A tyrosine sits in a loop of the target, the ferredoxin subunit of a 3-phenylpropionate/trans-cinnamate dioxygenase from Pseudomonadota, just after a run of cysteine, proline, histidine and glutamine. That loop and its surroundings form the site considered here, and the binder is an antibody Fv.

The target sequence is: MAEDFHRVARLSDIADDEPLGVDLNGRQIALFRIDGEIHATDNICPHQYALLSDGYVEDGCVECPLHQARFDIRSGAVLCGPTDRALTVHAVRIDEGDVLVAIRA

The starting Fv is: VH: QVQLVQSGAEVKKPGASVKVSCKASGYTFTDYSIEWVRQAPRQGLEWMGEIGPKYDHKRLNQKFKDRVTMTRDTSTSTVYMELSSLRSEDTAVYYCARKLDGSALDYWGQGTLVTVSS VL: DIVMTQTPLSLSVTPGQPASISCRSSQSVAEYLDIIYLYWYLHKPGQPPQLLIYEASKRYSGVPDRFSGSGSGTDFTLKISRVEAEDVGVYYCMQADLSSNTFGGGTKVEIK

The predicted pose of the binder on its target:
């Protein structure tokens, strides 16, 4: 099935290590700029009901603001903390300064 | 064993402030948020807010946002809740509680009675 | 603002008989990754509140299996299959969302 990309932000709205939360049709999405590349994940922590865009980003990882769970932003892998549930990552494309996201089912 | 031990009962006049402490033991303090819940006489439980375990993350009941301050001291494993501009309707038992994974409040302090009277 | 409405306000139950408490929310309770953010607490006289049920239906450690929770969306139920004297107190549901928690008004359970 072809991926369905939707415009969610301008590229210029996303700073290094400053995640941006967006709402794509009721899905809470976090956008990250890591080493010049844009990555997209679910914005709700898979363990605690909290927004990852309120969390701490360092070295390509995000830490939940309510709990010390850390996730690799590129892969969604759990790096440390009490959860074993991975963060869902989504496909991203950049089109003429627009950030497009396709939600992973 | 997890324990939350709160400061003792207080009597205050309207317009004053009260600061209630909640000392945690038996777990890694920086792994869990602390939430505050109060119960006025003959009333139900009322959620006041939450302070995060490590970063400056807070959720506050809008009813109290201008009057409540929550702080923590990691070196003593203690959380504080301060309520200012006290009114007689703030007379209540104030509880601190630890927030478990998935937002459940699993361990509660013994409660602190605050009485506001003229 | 979400409102949590509990019924009944009080129950008087013969020991050994079942009890059922309803909690209805004004809007759907938050749900994410199969987690339903709905909880039940018991507040016994002279004690702080205690957690009974989390995620709508999961019993907290040490809670007897006569307690069960169910529901989704806006309608939730706590059942006690056989009420015992130690079950006396006020039962509260609670919802959590990203900005706040809200308790129901409480249901007092007594032995008659």
């Amino acid at each position: 099935m072809a991926e369905d990309f939707h415009r969610v932000a301008r590229l210029s709205d996303i700073a290094d290590d400053e995640p941006l939360g967006v709402d794509l049709n009721g899905r809470q999405i976090a956008l990250f700029r890591i080493d010049g590349e844009i990555h997209a994940t679910d914005n709700i922590c898979p363990h605690q009901y909290a927004l990852l865009s309120d969390g701490y980003v360092e070295d390509g990882c995000v830490e939940c603001p309510l709990h010390q769970a850390r996730f690799d932003i590129r892969s969604g892998a759990v790096l440390c903390g009490p959860t074993d549930r991975a963060l869902t990552v989504h496909a991203v494309r950049i089109d003429e300064g627009d950030v497009l996201v396709a939600i992973r089912a | 064993q997890v324990q939350l031990v709160q400061s003792g009962a207080e009597v205050k006049k309207p317009g004053a402030s009260v600061k209630v402490s909640c000392k945690a033991s038996g777990y890694t303090f920086t792994d869990y948020s602390i939430e505050w819940v109060r119960q006025a006489p003959r009333q139900g439980l009322e959620w006041m807010g939450e302070i995060g375990p490590k970063y400056d993350h807070k959720r506050l009941n809008q009813k109290f946002k201008d009057r409540v301050t929550m702080t923590r001291d990691t070196s003593t494993s203690t959380v504080y809740m301060e309520l200012s501009s006290l009114r007689s309707e703030d007379t209540a038992v104030y509880y601190c509680a630890r927030k478990l994974d998935g937002s459940a409040l699993d361990y509660w302090g013994q409660g602190t009675l605050v009485t506001v009277s003229s | 603002d979400i409102v949590m409405t509990q019924t009944p306000l009080s129950l008087s139950v013969t020991p050994g008989q079942p009890a059922s408490i309803s909690c209805r929310s004004s809007q759907s309770v938050a749900e994410y990754l199969d987690i339903i953010y709905l909880y039940w607490y018991l507040h016994k006289p002279g004690q702080p509140p205690q957690l009974l049920i989390y995620e709508a239906s999961k019993r907290y450690s040490g809670v007897p299996d006569r307690f069960s929770g169910s529901g989704s969306g806006t309608d939730f139920t706590l059942k006690i299959s056989r009420v015992e004297a130690e079950d006396v107190g006020v039962y509260y549901c609670m919802q959590a969302d990203l900005s706040s928690n809200t308790f129901g008004g409480g249901t007092k359970v007594e032995i008659k």

HC and LC mark the antibody's heavy and light chains, and numbering is sequential along each chain. Every structure and outcome below comes from computation, and no affinity has been measured. Each step makes a few substitutions in the running best, and they are carried forward only if the result ranks higher.

Step 1 combines HC Y55K in CDR-H2 with LC L33D in CDR-L1, turning an aromatic and an aliphatic side chain into charged ones. The starting design cannot be placed reliably on the target, so neither original residue has an assigned partner. The pair is expected to hurt. The variant's placement is also uncertain, leaving no contacts to explain the decline.

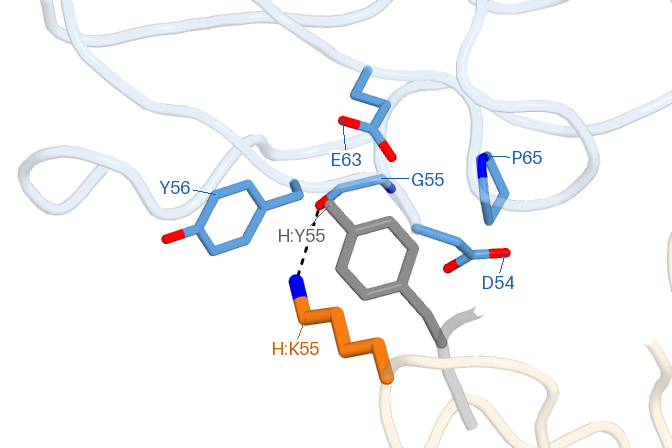
HC Y55K is shown with the old side chain in gray, the new one in orange, and target residues including D54, Y56 and E63 in blue. Throughout, dashed lines are the polar contacts of just the one model drawn; the text counts only contacts that most of the models share.

In step 2, HC D101S removes a charge from CDR-H3 while LC Y37W enlarges a ring in CDR-L1. The original contacts are again unknown. These substitutions are expected to hurt as well, and no dependable binding mode emerges to show why. The starting design remains the running best.

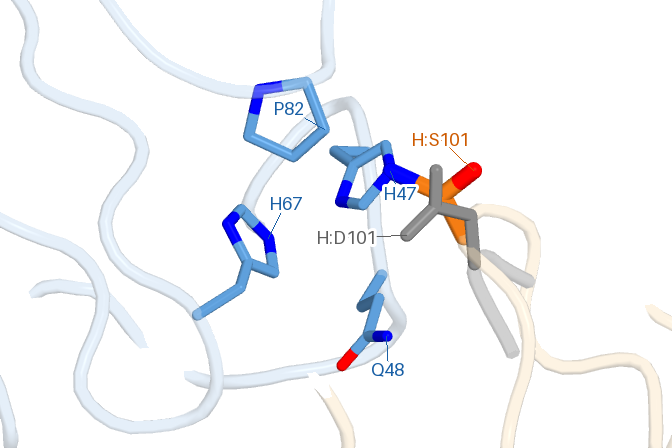
HC D101S is shown with target H47, Q48, H67 and P82.

Step 3 tries a smaller, more polar ring in CDR-H2 with HC Y55H and adds an acid to CDR-H3 with HC S103D. Neither old residue has contacts that can be trusted. This combination is expected to help, and it becomes the running best. The Fv now takes a defined position: HC H55 rests against target Y56 and hydrogen bonds to target E63, while HC D103 lies against target Q48 and Y49 and hydrogen bonds to the Y49 backbone. Histidine can donate a hydrogen bond to a carboxylate, and aspartate can accept one from a backbone amide, so either could account for the gain.

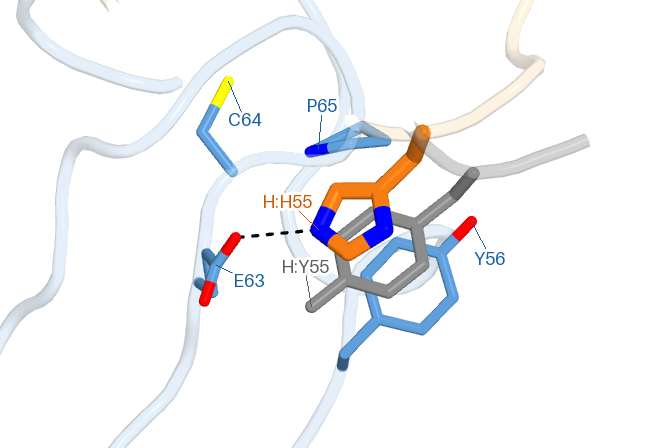
HC Y55H is shown with target Y56, E63, C64 and P65.

Step 4 introduces two tyrosines, HC K54Y in CDR-H2 and LC A96Y in CDR-L3. The lysine forms a salt bridge with target E63 and lies along target Q68, and the alanine only grazes target Y49. Together the substitutions are expected to hurt. The Fv loses its defined position, plausibly because tyrosine cannot replace the lysine's charge, or because a ring is too large at LC 96.

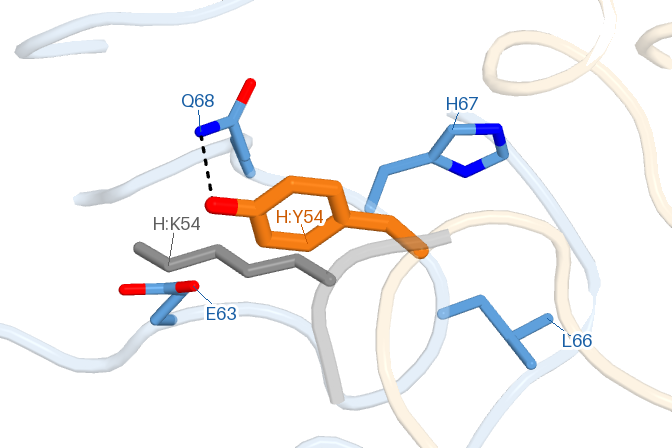
HC K54Y is shown with target E63, L66, H67 and Q68.

Step 5 makes the reversion HC H55Y, along with HC L100E in CDR-H3 and LC D97N in CDR-L3. The histidine contacts target Y56 and E63, the leucine brushes target Q48, and the aspartate brushes target Y49. The set is expected to make little difference and is not kept. HC Y55 still meets target Y56 but lacks the hydrogen bond to E63, HC E100 makes a backbone hydrogen bond to target Q48, and LC N97 stays marginal. HC E50 also loses contact with target L66. Gains and losses may cancel, and in this setting a defined complex evidently does not require histidine at HC 55.

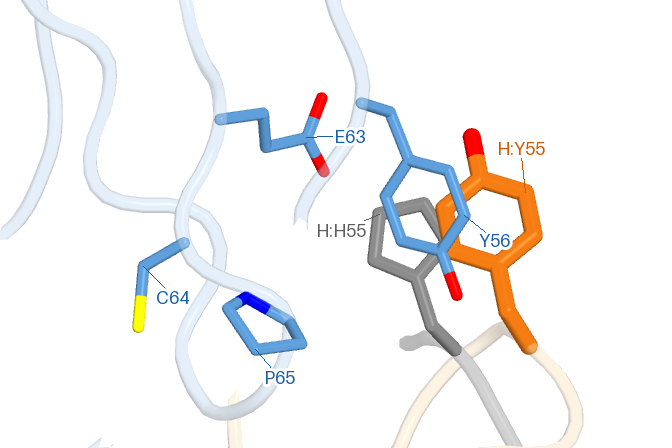
HC H55Y is shown with target Y56, E63, C64 and P65.

Two CDR-L1 tyrosines change in step 6, through LC Y32H and LC Y37L. The first hydrogen bonds to target D42 and spreads over target D42, I44 and P46, while the second leans on target Y49. Replacing them is expected to hurt, and the complex is no longer reliably modelled. Histidine may be too short to span the first patch, and leucine lacks an aromatic face for the second.

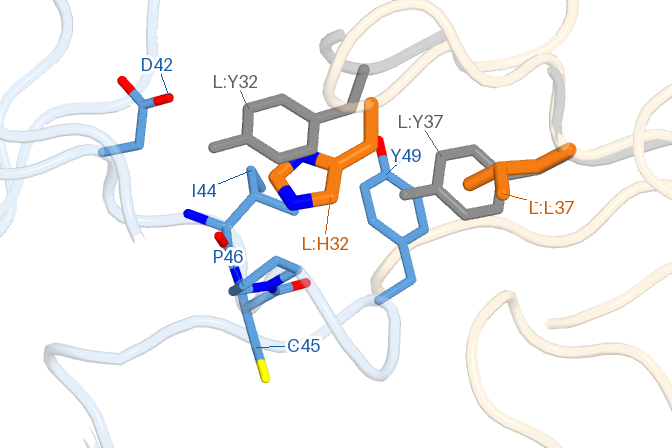
LC Y32H and LC Y37L are overlaid on the earlier design's pose, with target D42, I44, P46 and Y49.

Step 7 pairs HC D101Y with LC L98Q. The aspartate sits against target H47, and the CDR-L3 leucine covers target Y49, A50 and L51. This step is expected to hurt badly, and it leaves no trustworthy placement. Glutamine is probably a poor match for that largely nonpolar stretch, and tyrosine may crowd target H47, but the two effects cannot be separated.

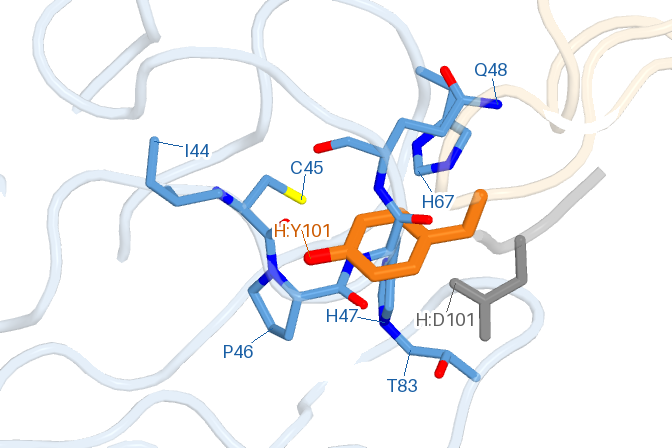
HC D101Y is overlaid on the earlier design's pose, with target P46, H47, Q48 and H67.

Step 8 stays within CDR-H2, with HC E50W and HC K54N. The glutamate touches target L66, and the lysine pairs with target E63 and touches target Q68. The change is expected to hurt, and the new contacts are uncertain. Both replacements of HC K54 remove its positive charge, which suggests that the salt bridge matters, although each arrives with a bulky substitution elsewhere.

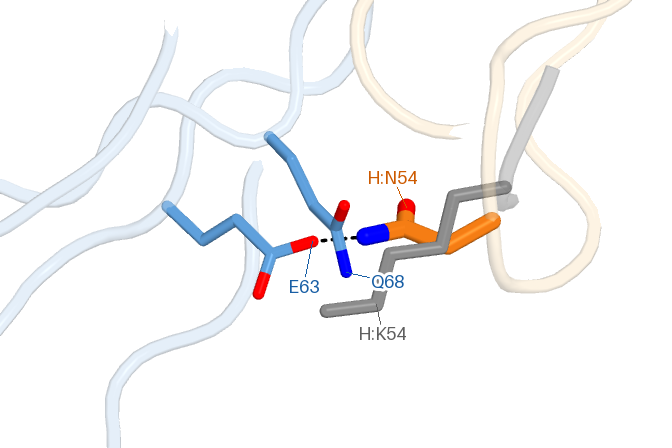
HC K54N is shown with target E63 and Q68.

Step 9 places asparagine at two positions, HC S33N in CDR-H1 and HC D101N in CDR-H3. The serine just reaches target L66, and the aspartate contacts target H47. Modest as they are, the substitutions are expected to hurt, and the binding mode becomes unclear. Asparagine keeps roughly the shape of aspartate, so the charge at HC 101 may count, though the larger side chain at HC 33 could equally be responsible.

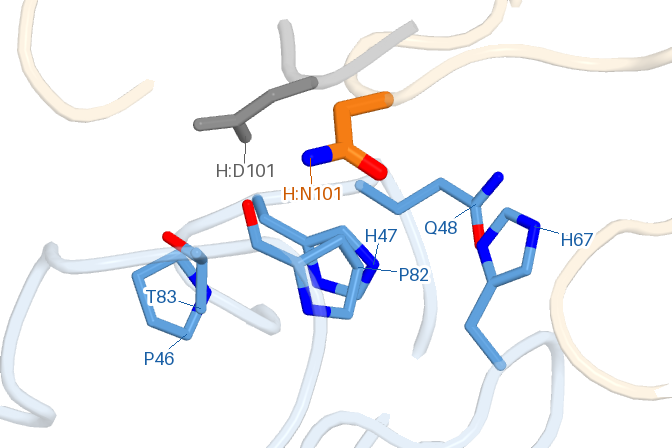
HC D101N is shown with target P46, H47, Q48, H67 and P82.

Step 10 brings together HC G52L in CDR-H2 with LC A30L and LC I35T in CDR-L1. The glycine lightly touches target L66, the alanine sits against target Y49, and the isoleucine lies along target R85. The trio is expected to hurt. With no reliable complex to inspect, the reason is a guess: leucine may overfill either small position, or threonine may offer too little nonpolar surface to the arginine's side chain.

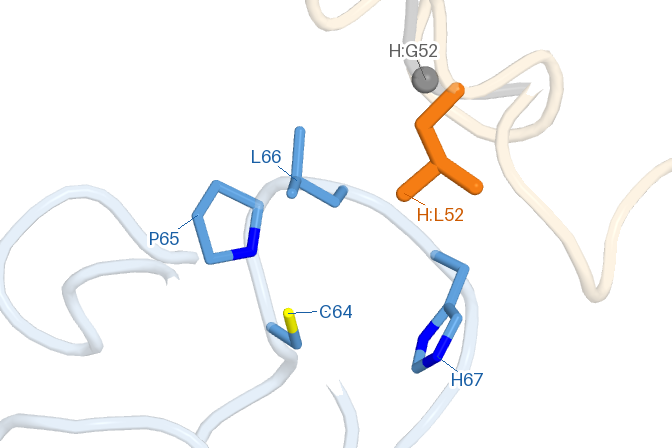
HC G52L is overlaid on the earlier design's pose, with target C64, P65, L66 and H67.

In step 11, HC E50M and LC Y37M put methionine in place of residues that contact target L66 and Y49, respectively. This is expected to hurt, and the Fv again has no settled position. Tryptophan, leucine and methionine at LC 37 have now all appeared in poorer designs. That fits a preference for tyrosine itself, though none of them is tested alone.

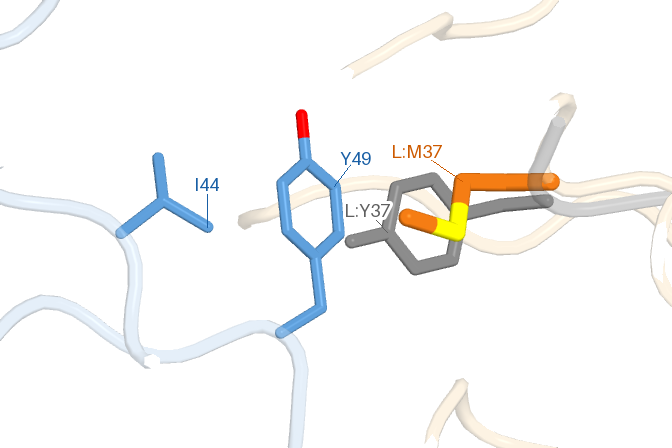
LC Y37M is overlaid on the earlier design's pose, with target I44 and Y49.

Step 12 combines HC D31T in CDR-H1 with LC Y32H. The aspartate hydrogen bonds to target Q68, and the tyrosine engages target D42, I44 and P46. The pair is expected to hurt, with no dependable contacts afterward. LC Y32H is shared with step 6, making it a reasonable suspect, but disturbing the bond to target Q68 could also contribute.

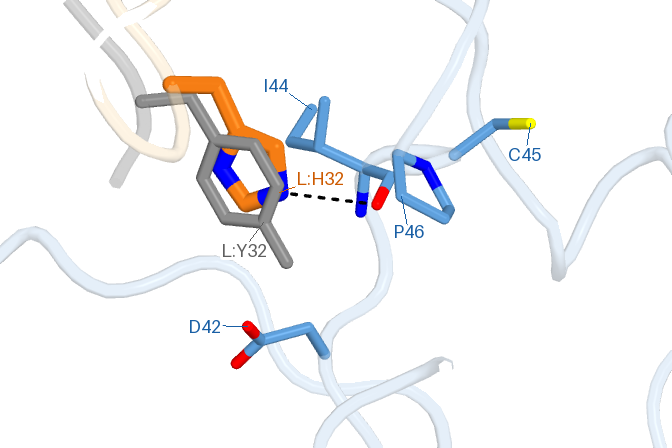
LC Y32H is shown with target D42, I44, C45 and P46.

Step 13 alters CDR-H2 through HC G52A and HC H57F. The glycine skims target L66, and the histidine rests on target P65 and L66. These substitutions are expected to help, and both join the running best. HC A52 now packs against target L66, and HC F57 keeps the histidine's partners while also reaching target D54, although HC E50 loses its contact with target L66. A proline and a leucine make a nonpolar patch that probably suits the added methyl group and the phenyl ring. Read beside step 10, this suggests that HC 52 has room for a small side chain only.

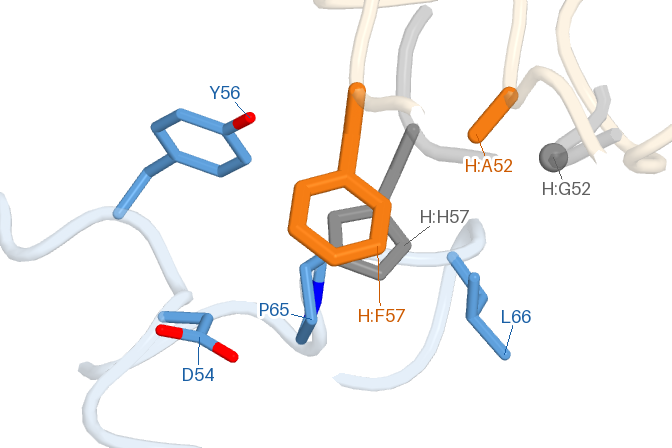
HC H57F and HC G52A are shown with target D54, Y56, P65 and L66.

Step 14 makes HC A104G in CDR-H3, plus LC D97T and LC N101A in CDR-L3. The aspartate has a glancing contact with target Y49, and the other two have no steady partner on the target. The set is expected to help and is carried forward. LC T97 remains just within reach of target Y49, and the other new residues still make no steady contact, so their own contacts do not explain the gain. Elsewhere, HC R59 acquires a hydrogen bond to the target Y49 backbone and a contact with target L66, perhaps through a small adjustment of the loops.

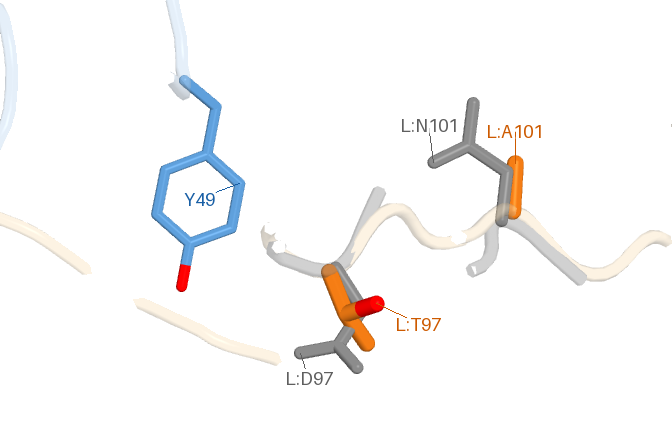
LC D97T and LC N101A are shown with target Y49.

Step 15 pairs HC L100S with LC A96I. In the running best, the leucine makes a backbone hydrogen bond to target Q48, and the alanine scarcely reaches target Y49. The result is expected to help, so both are kept. HC S100 preserves the backbone bond, LC I96 packs against target Y49, and HC D101 regains its packing against target H47. Isoleucine plausibly fills space that alanine leaves open and that the tyrosine of step 4 may overfill, though the serine could share the credit.

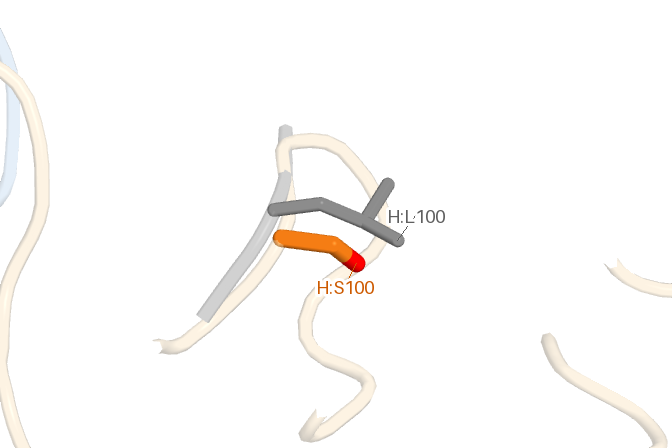
HC L100S is shown with no target residue close enough to be drawn.

The design from step 15 is the best overall, and its predicted interface is confidently modelled and ranks far above the start. It carries HC G52A, Y55H, H57F, L100S, S103D and A104G, together with LC A96I, D97T and N101A.

Its sequence is: VH: QVQLVQSGAEVKKPGASVKVSCKASGYTFTDYSIEWVRQAPRQGLEWMGEIAPKHDFKRLNQKFKDRVTMTRDTSTSTVYMELSSLRSEDTAVYYCARKSDGDGLDYWGQGTLVTVSS VL: DIVMTQTPLSLSVTPGQPASISCRSSQSVAEYLDIIYLYWYLHKPGQPPQLLIYEASKRYSGVPDRFSGSGSGTDFTLKISRVEAEDVGVYYCMQITLSSATFGGGTKVEIK

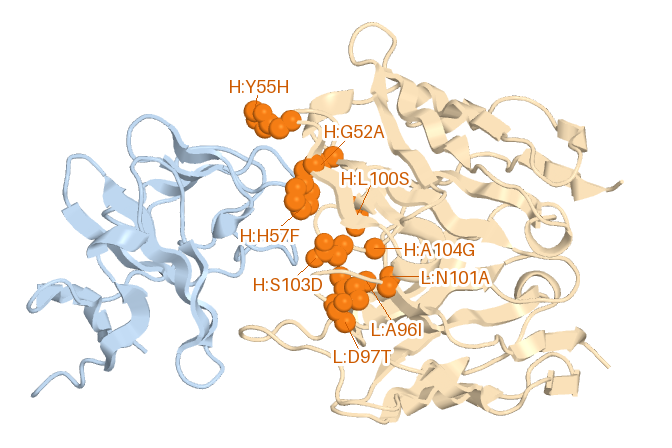
The final complex is shown with the target in pale blue, the binder in pale orange, and side chains that differ from the start as orange spheres.

The predictions favor a binder that surrounds target Y49. Its side of the interface takes nonpolar and aromatic residues from LC A30, Y37, I96 and L98, while HC D103 and R59 hydrogen bond to its backbone. Nearby, the favored residues are tyrosine at LC 32 for target D42, I44 and P46, and aspartate at HC 101 for target H47 and P82. HC 100 appears more tolerant, since leucine, glutamate and serine can all make the backbone bond to target Q48.

Around target P65 and L66, the predictions favor a small nonpolar residue at HC 52 and a phenyl ring at HC 57. The polar target residues take complementary partners: HC K54 and H55 for target E63, HC D31 for target Q68, and the acid of LC D34, with LC I35 alongside, for target R85.

The changes to avoid are removing the charge at HC 54 or 101, replacing the tyrosines at LC 32 or 37, making LC 98 polar, and placing leucine at HC 52 or tyrosine at LC 96. Every substitution here is tested in company, so these preferences remain inferences about predicted binding.